Q: How can a binder grip a surface of beta strands and loops where small hydrophobic side chains lie among polar groups and arginines? The target is a fibronectin type-III domain-containing protein from Acidobacteriota.

Target: MTQLVAHVESIAGDDEGLIMSAGLDVRAAAAPASTTPSAPPALTATAGDHDGEIDLSWDTVRGARSYVVERSPDPPTESSWTHAAVSTRSQTTIEELTSGTRYWFRVAAITATGQSGWSNPAMKIAP

Starting 68-residue minibinder: SKKKKKNADDDDDDEFYRELDKALADFVKETGWTIDPNDPKDRELLKEFLKYQDEVEEELKKRRAAKR

Here is the predicted structure of the unmutated complex.
Amino acid sequence: MTQLVAHVESIAGDDEGLIMSAGLDVRAAAAPASTTPSAPPALTATAGDHDGEIDLSWDTVRGARSYVVERSPDPPTESSWTHAAVSTRSQTTIEELTSGTRYWFRVAAITATGQSGWSNPAMKIAP
Amino acid sequence: SKKKKKNADDDDDDEFYRELDKALADFVKETGWTIDPNDPKDRELLKEFLKYQDEVEEELKKRRAAKR
């Protein structure tokens, strides 16, 4: 019976950390498991019809309201990714790329509960 | 199947999505979009993004209606 003593720290000033009670509701707080979005699968990059254009497409993610797309020069690093586009469909065309240059792309879904992880990256040399 | 090629409607839809996507991309650039999916503090930015998306959609619908 350890009602300890909740009193133990009666003030428990430090015990905000006890709130690490994180434990207690952590699961409940994580209860949105069914709402954790999946990374978009099947990202593909193909040469667009015009110089400097690459077409991207991916499979839709349930619940996604839109998708954020990033691009990276070669080689991709943790800090090389920059914003490329947002799409409310499951495809987009990236324009004004430098022909002959290799680019990497990744996409994440945006849902009401959060942004998904990033897709597997796709690479294409811009036409 | 929806009649994916209803003439004027299809053209309006393409323009609608293009403008919507551009507005959302601008939001992402202006806010420096760095949402950590595990950080609850970023929930507010996500809520703002989704609200903005709804507002832009509504504004674009009004614009199309107001053209006539």

A: It has to cover nonpolar patches while giving partners to the polar groups it screens from water. All structures and outcomes here are computed, not measured. Each mutant is compared with the reference, the best binder so far.

Q: How would leucine 46 to isoleucine change engagement? Binder Leu46 rests against target Gly114.

A: Predicted engagement is about unchanged, so the start remains the reference. Ile46 touches target Gly114 and Gln115, but binder Trp33 loses its hydrogen bond to Gln115. Gains and losses may cancel.

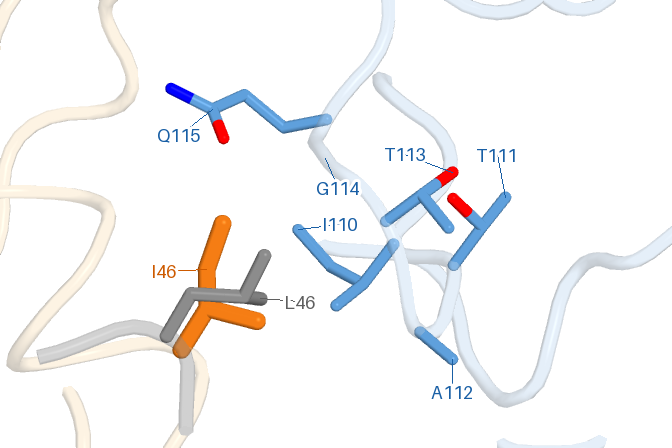
Leucine 46 (gray) to isoleucine (orange), with target Ile110 through Gln115 (blue). Only one of the repeated predictions is pictured each time, with dashes for its possible hydrogen bonds; the discussion ignores those that don't recur across predictions.

Q: Do tyrosine 17 to phenylalanine, valine 28 to asparagine and phenylalanine 49 to leucine strengthen or weaken the complex? On the target, the tyrosine touches Arg89, the valine His83 and Val86, and the phenylalanine Ile110.

A: They greatly weaken the modelled complex. No reliable pose emerges, so contacts cannot explain why.

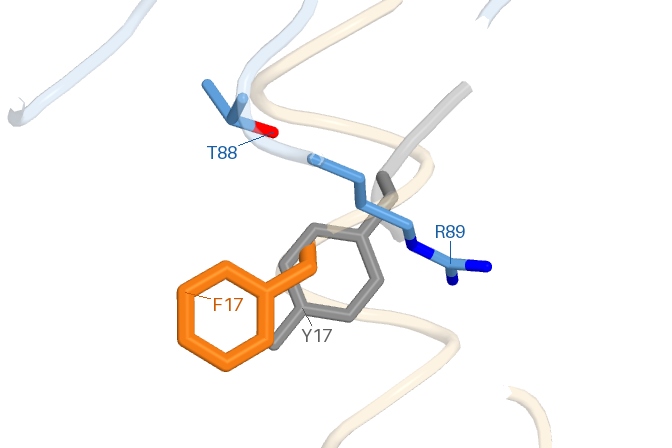
Tyrosine 17 to phenylalanine, overlaid on the earlier pose beside target Thr88 and Arg89.

Q: Is aspartate 14 to tryptophan favourable? The aspartate forms a salt bridge with target Arg89.

A: It is predicted to be neutral. Trp14 finds no lasting contact, suggesting that this bridge is dispensable here.

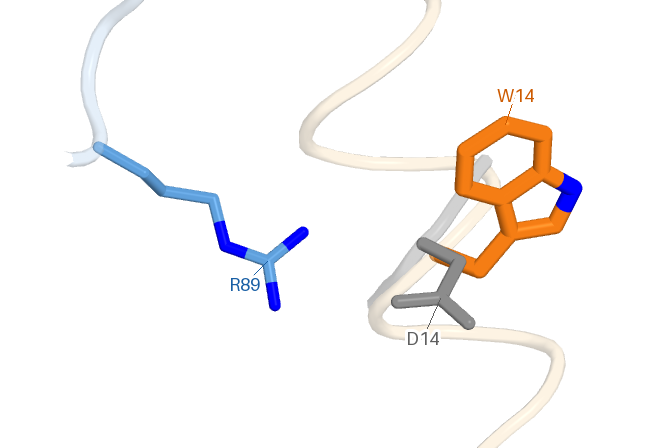
Aspartate 14 to tryptophan, with target Arg89.

Q: With aspartate 14 to glutamate, alanine 25 to serine and lysine 29 to arginine, would binding suffer? The originals respectively pair with target Arg89, touch Val86 and graze His83.

A: No, predicted binding improves, and all three enter the reference. Glu14 keeps the bridge, Ser25 hydrogen-bonds to target His83 and touches Ala85 and Val86, and Arg29 lies against His83. Fuller coverage of this strand may help, though no mutation earns the credit alone.

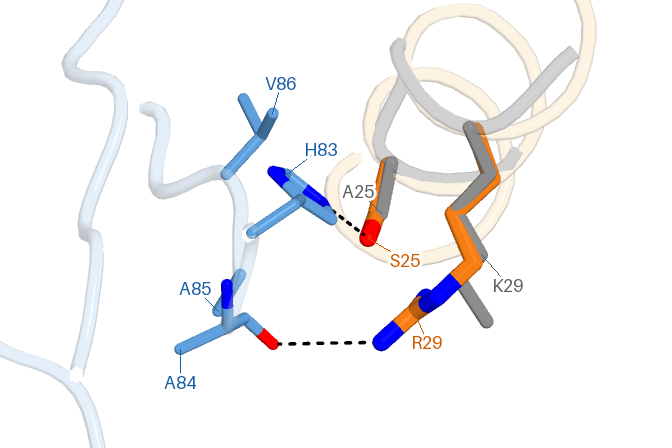
Alanine 25 to serine and lysine 29 to arginine, with target His83 through Val86.

Q: How would leucine 46 to histidine, beside target Gly114, change engagement?

A: It strengthens predicted engagement and joins the reference. His46 hydrogen-bonds to the target's Thr111 backbone and touches Thr113 and Gly114. Its ring probably suits this loop by offering a polar partner that leucine and isoleucine cannot. Binder Ile35 also gains contact with target Val68 and Trp118, and binder Asp42 replaces Trp33 in bonding to target Gln115.

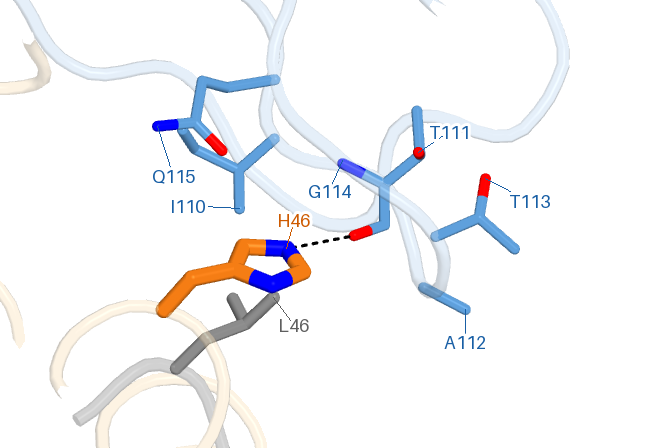
Leucine 46 to histidine, with target Ile110 through Gln115.

Q: Do serine 1 to asparagine, aspartate 39 to serine and lysine 67 to arginine strengthen or weaken the complex? None of the originals steadily touches the target.

A: Neither, in the prediction. The replacements also make no lasting contact, which may be why.

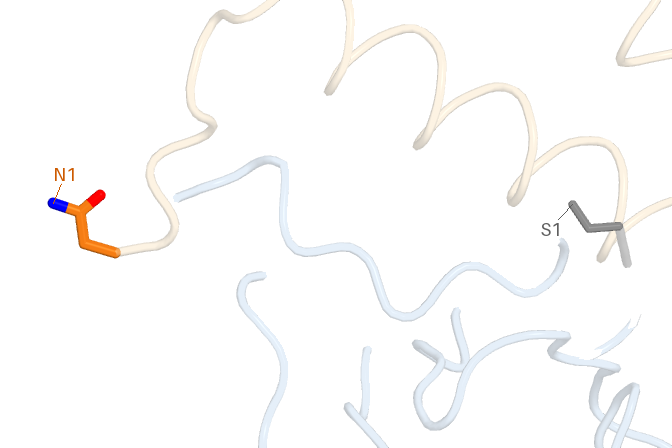
Serine 1 to asparagine, with the old binder overlaid on the new pose.

Q: Is glutamate 58 to alanine favourable? The glutamate has no regular target partner.

A: It computes as neutral. Ala58 has none either, and alanine generally suits helices.

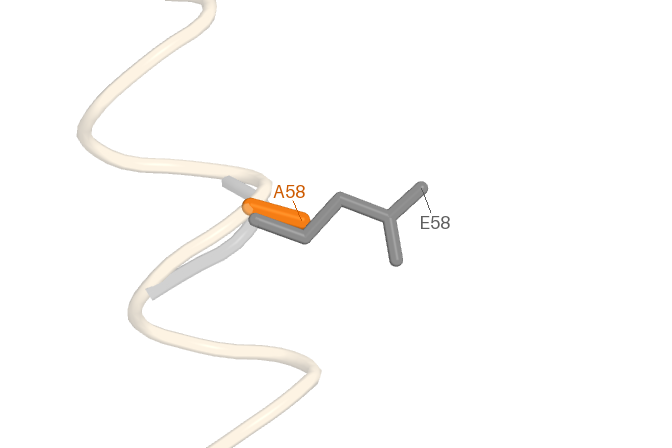
Glutamate 58 to alanine, with no target residue nearby.

Q: With glutamate 14 to aspartate, tryptophan 33 to phenylalanine and aspartate 42 to asparagine, would binding suffer? Their target partners are Arg89, Ile110 and Gln115, respectively.

A: Yes, predicted binding suffers. Asp14 keeps the bridge and Phe33 touches target Ile110 and Gln115, but Asn42 loses the hydrogen bond. That loss is one possible cause.

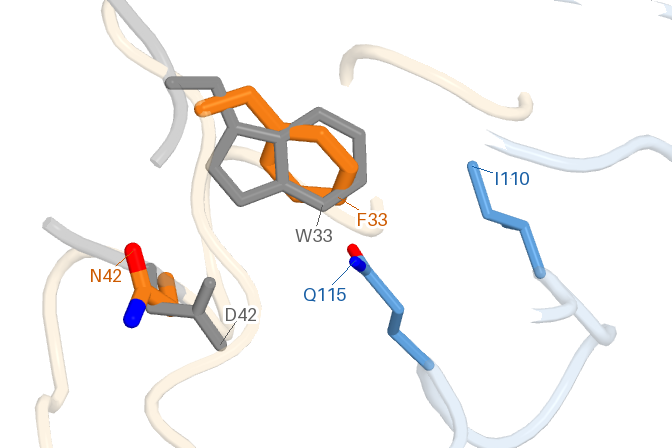
Tryptophan 33 to phenylalanine and aspartate 42 to asparagine, with target Ile110 and Gln115.

Q: How would aspartate 39 to serine alone, off the interface, change engagement?

A: It weakens predicted engagement, although the earlier trio containing it is neutral. Ser39 makes no stable contact, while binder Trp33 leaves target Ile110. The binder's loop might shift, but the contacts leave the discrepancy unexplained.

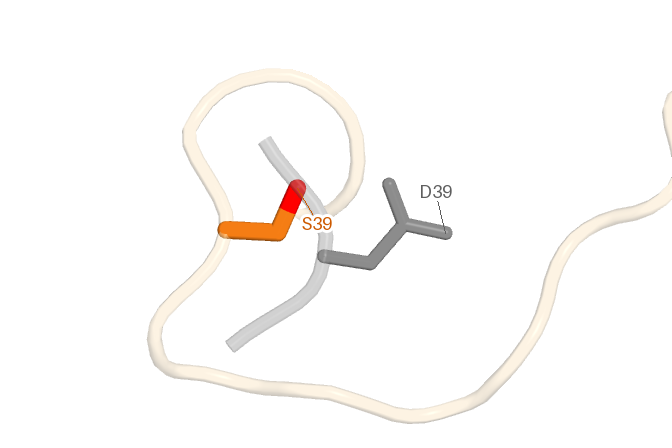
Aspartate 39 to serine, with no target residue nearby.

Q: Do lysine 5 to tyrosine, aspartate 42 to isoleucine and phenylalanine 49 to valine strengthen or weaken the complex? The lysine is unengaged, the aspartate bonds to target Gln115, and the phenylalanine covers target Ser66 and Ile110.

A: They sharply weaken the modelled complex. Tyr5 stays unengaged, Ile42 only brushes Gln115, and Val49 scarcely reaches Ile110. Lost aromatic packing and hydrogen bonding could both contribute.

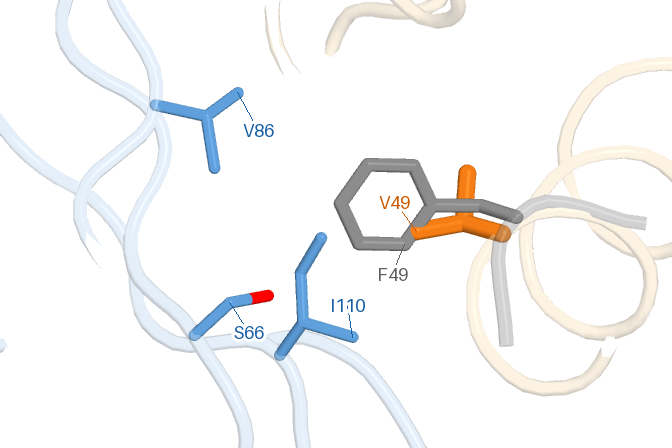
Phenylalanine 49 to valine, with target Ser66, Val86 and Ile110.

Q: Is leucine 24 to phenylalanine favourable? The leucine, in the first helix, sits against target Val86.

A: No, it is predicted to be highly unfavourable. Phe24 touches target Val86 and Thr88, but binder Arg29 loses a hydrogen bond that the reference makes to the target's Ala84 backbone. The bulkier ring may unseat the helix.

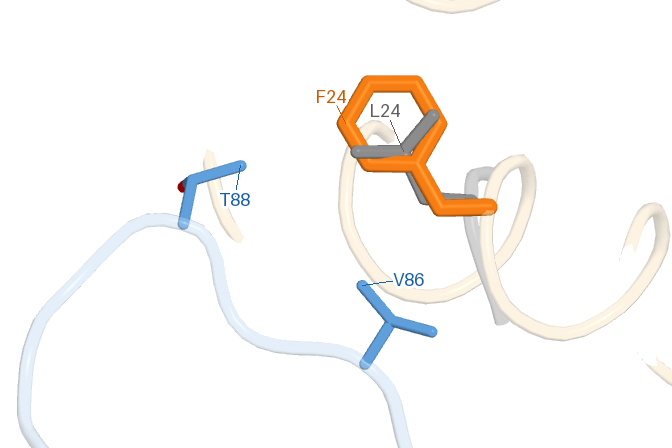
Leucine 24 to phenylalanine, with target Val86 and Thr88.

Q: With lysine 6 to leucine, would binding suffer? This tail lysine has no steady target partner.

A: No, predicted binding holds steady, probably because Leu6 also stays off the interface.

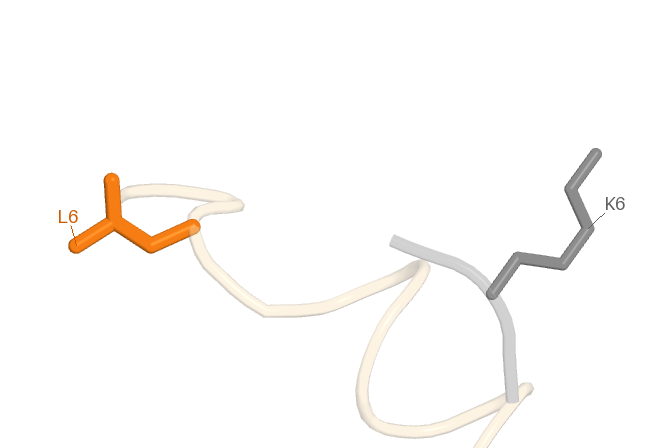
Lysine 6 to leucine, with the old binder overlaid on the new pose.

Q: How would lysine 47 to alanine change engagement? This second-helix lysine makes no lasting target contact.

A: Computed engagement is about the same. Ala47 makes none either, so the long side chain seems unnecessary.

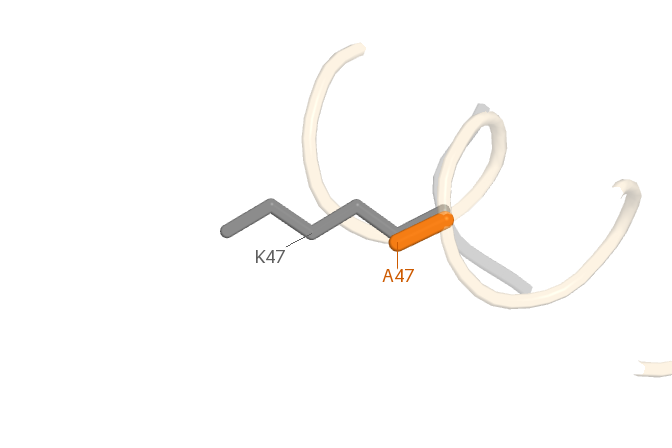
Lysine 47 to alanine, with no target residue nearby.

Q: Does isoleucine 35 to glycine strengthen or weaken the complex? This loop isoleucine touches target Val68, Gln115 and Trp118.

A: Neither, by prediction. Gly35 merely grazes Gln115 and binder Asp42 loses its hydrogen bond, while binder His46 gains contact with target Ala112. Glycine's flexibility might offset the lost packing.

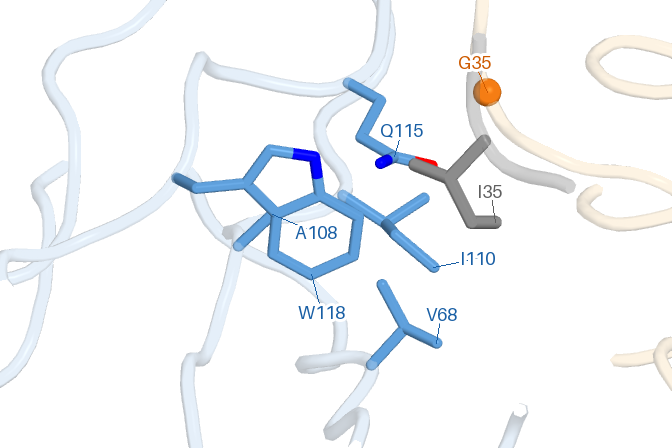
Isoleucine 35 to glycine, with target Val68, Gln115 and Trp118.

Q: Are lysine 3 to histidine, serine 25 to tryptophan and aspartate 42 to glutamine favourable? The lysine is unengaged, the serine bonds to target His83, and the aspartate to target Gln115.

A: No, they compute as strongly unfavourable. Trp25 spreads across target His83 through Val86, but binder Arg29 loses its hold and binder Asp21 leaves Val86. His3 and Gln42 lack stable contacts. Crowding, lost hydrogen bonds or both may be responsible.

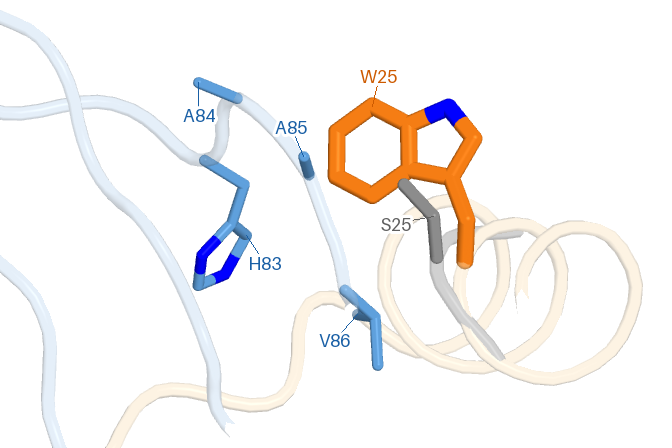
Serine 25 to tryptophan, with target His83 through Val86.

Q: With isoleucine 35 to serine, at the contact with target Val68, Gln115 and Trp118, would binding suffer?

A: Yes, predicted binding suffers. Ser35 hydrogen-bonds to Gln115, while binder Arg29 loses its bond to target Ala84. Since glycine is tolerated, lost packing alone cannot explain this. Perhaps the hydroxyl favours a different loop arrangement.

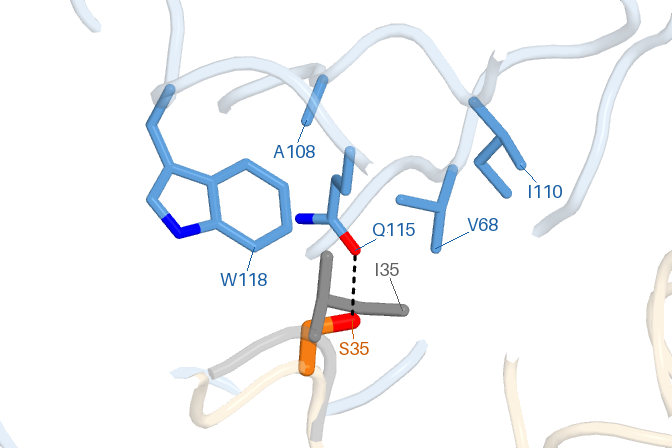
Isoleucine 35 to serine, with target Val68, Gln115 and Trp118.

Q: How would arginine 29 to serine change engagement? The arginine touches target His83 and bonds to the Ala84 backbone.

A: Predicted engagement is essentially unchanged. Ser29 hardly reaches His83, so the arginine's contacts seem optional, and their loss in other mutants may be a symptom rather than a cause.

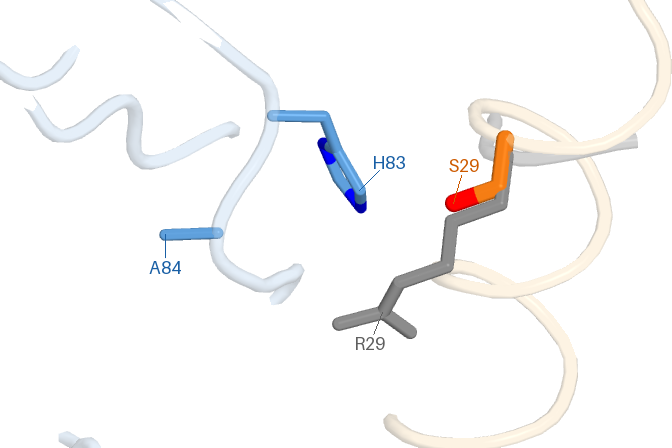
Arginine 29 to serine, with target His83 and Ala84.

Q: Do lysine 2 to asparagine, aspartate 9 to alanine and threonine 34 to proline strengthen or weaken the complex? Only the threonine brushes the target, at Glu70 and Trp118.

A: They weaken the modelled complex. No replacement makes steady contact. Binder Ile35 leaves target Val68, and binder Trp33 replaces Asp42 in bonding to target Gln115. Proline may reshape the loop, though its effect is not isolated.

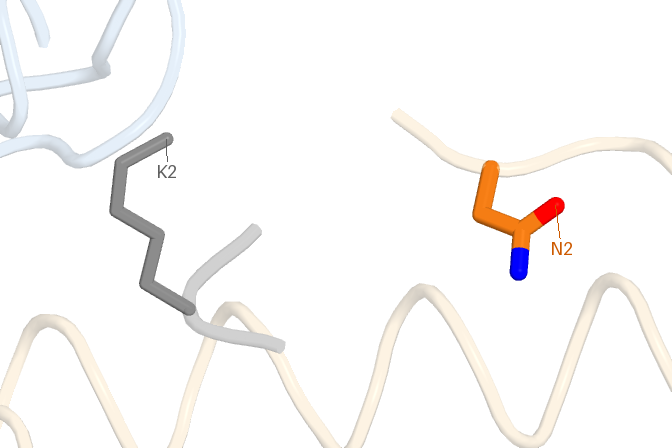
Lysine 2 to asparagine, with the old binder overlaid on the new pose.

Q: Is tyrosine 17 to aspartate favourable? The tyrosine lies against target Arg89.

A: No, it is predicted to be unfavourable. Asp17 forms a salt bridge with Arg89, but binder Glu14 loses its own. The binder apparently trades one bridge for another while giving up the ring's packing.

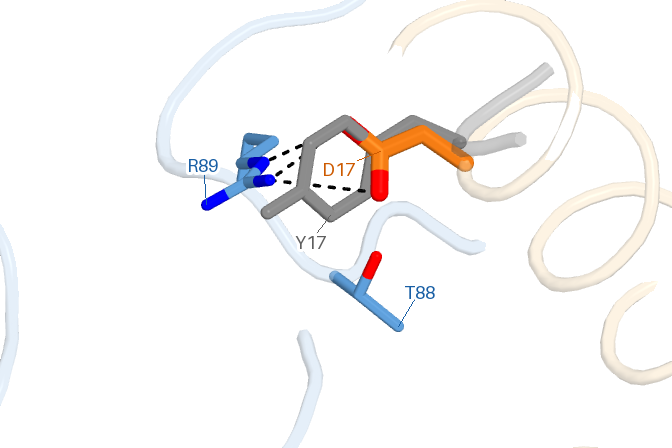
Tyrosine 17 to aspartate, with target Thr88 and Arg89.

Q: Which design is best overall?

A: The one combining aspartate 14 to glutamate, alanine 25 to serine, lysine 29 to arginine and leucine 46 to histidine. It is predicted to be far better than the start, with a confidently modelled interface.

Final sequence: SKKKKKNADDDDDEEFYRELDKALSDFVRETGWTIDPNDPKDRELHKEFLKYQDEVEEELKKRRAAKR

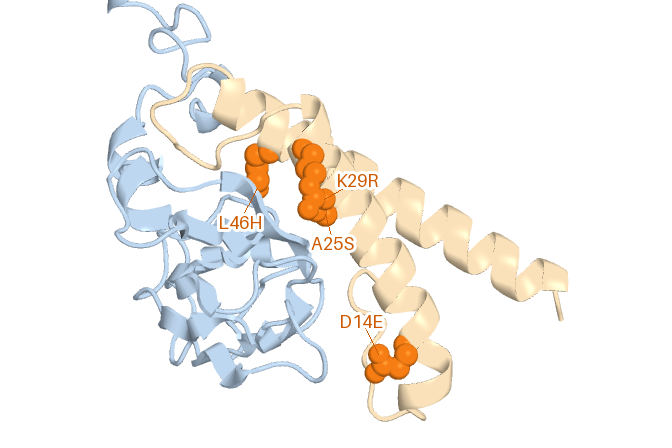
The final complex, with the target pale blue, the binder pale orange and mutated side chains as orange spheres.

Q: What does this target want from a binder?

A: In the first helix, the predictions favour aromatic Tyr17 against target Arg89, moderately sized Leu24 against target Val86, and small Ser25 beside target His83. In the second, they favour His46 bonding to the target's Thr111 backbone and, less certainly, acidic Asp42 at target Gln115 and aromatic Phe49 on target Ile110, which the binder loop's Trp33 also covers.

Binder Leu20 and Asp21 meet target Thr88, binder Leu50 covers target Thr111 and Ala112, and binder Gln53 and Asp54 engage target Arg65, though no mutant tests them.

The predictions discourage phenylalanine at binder position 24, aspartate at 17, serine at 35 and, more tentatively, serine at 39, bulk at 25 and proline at 34.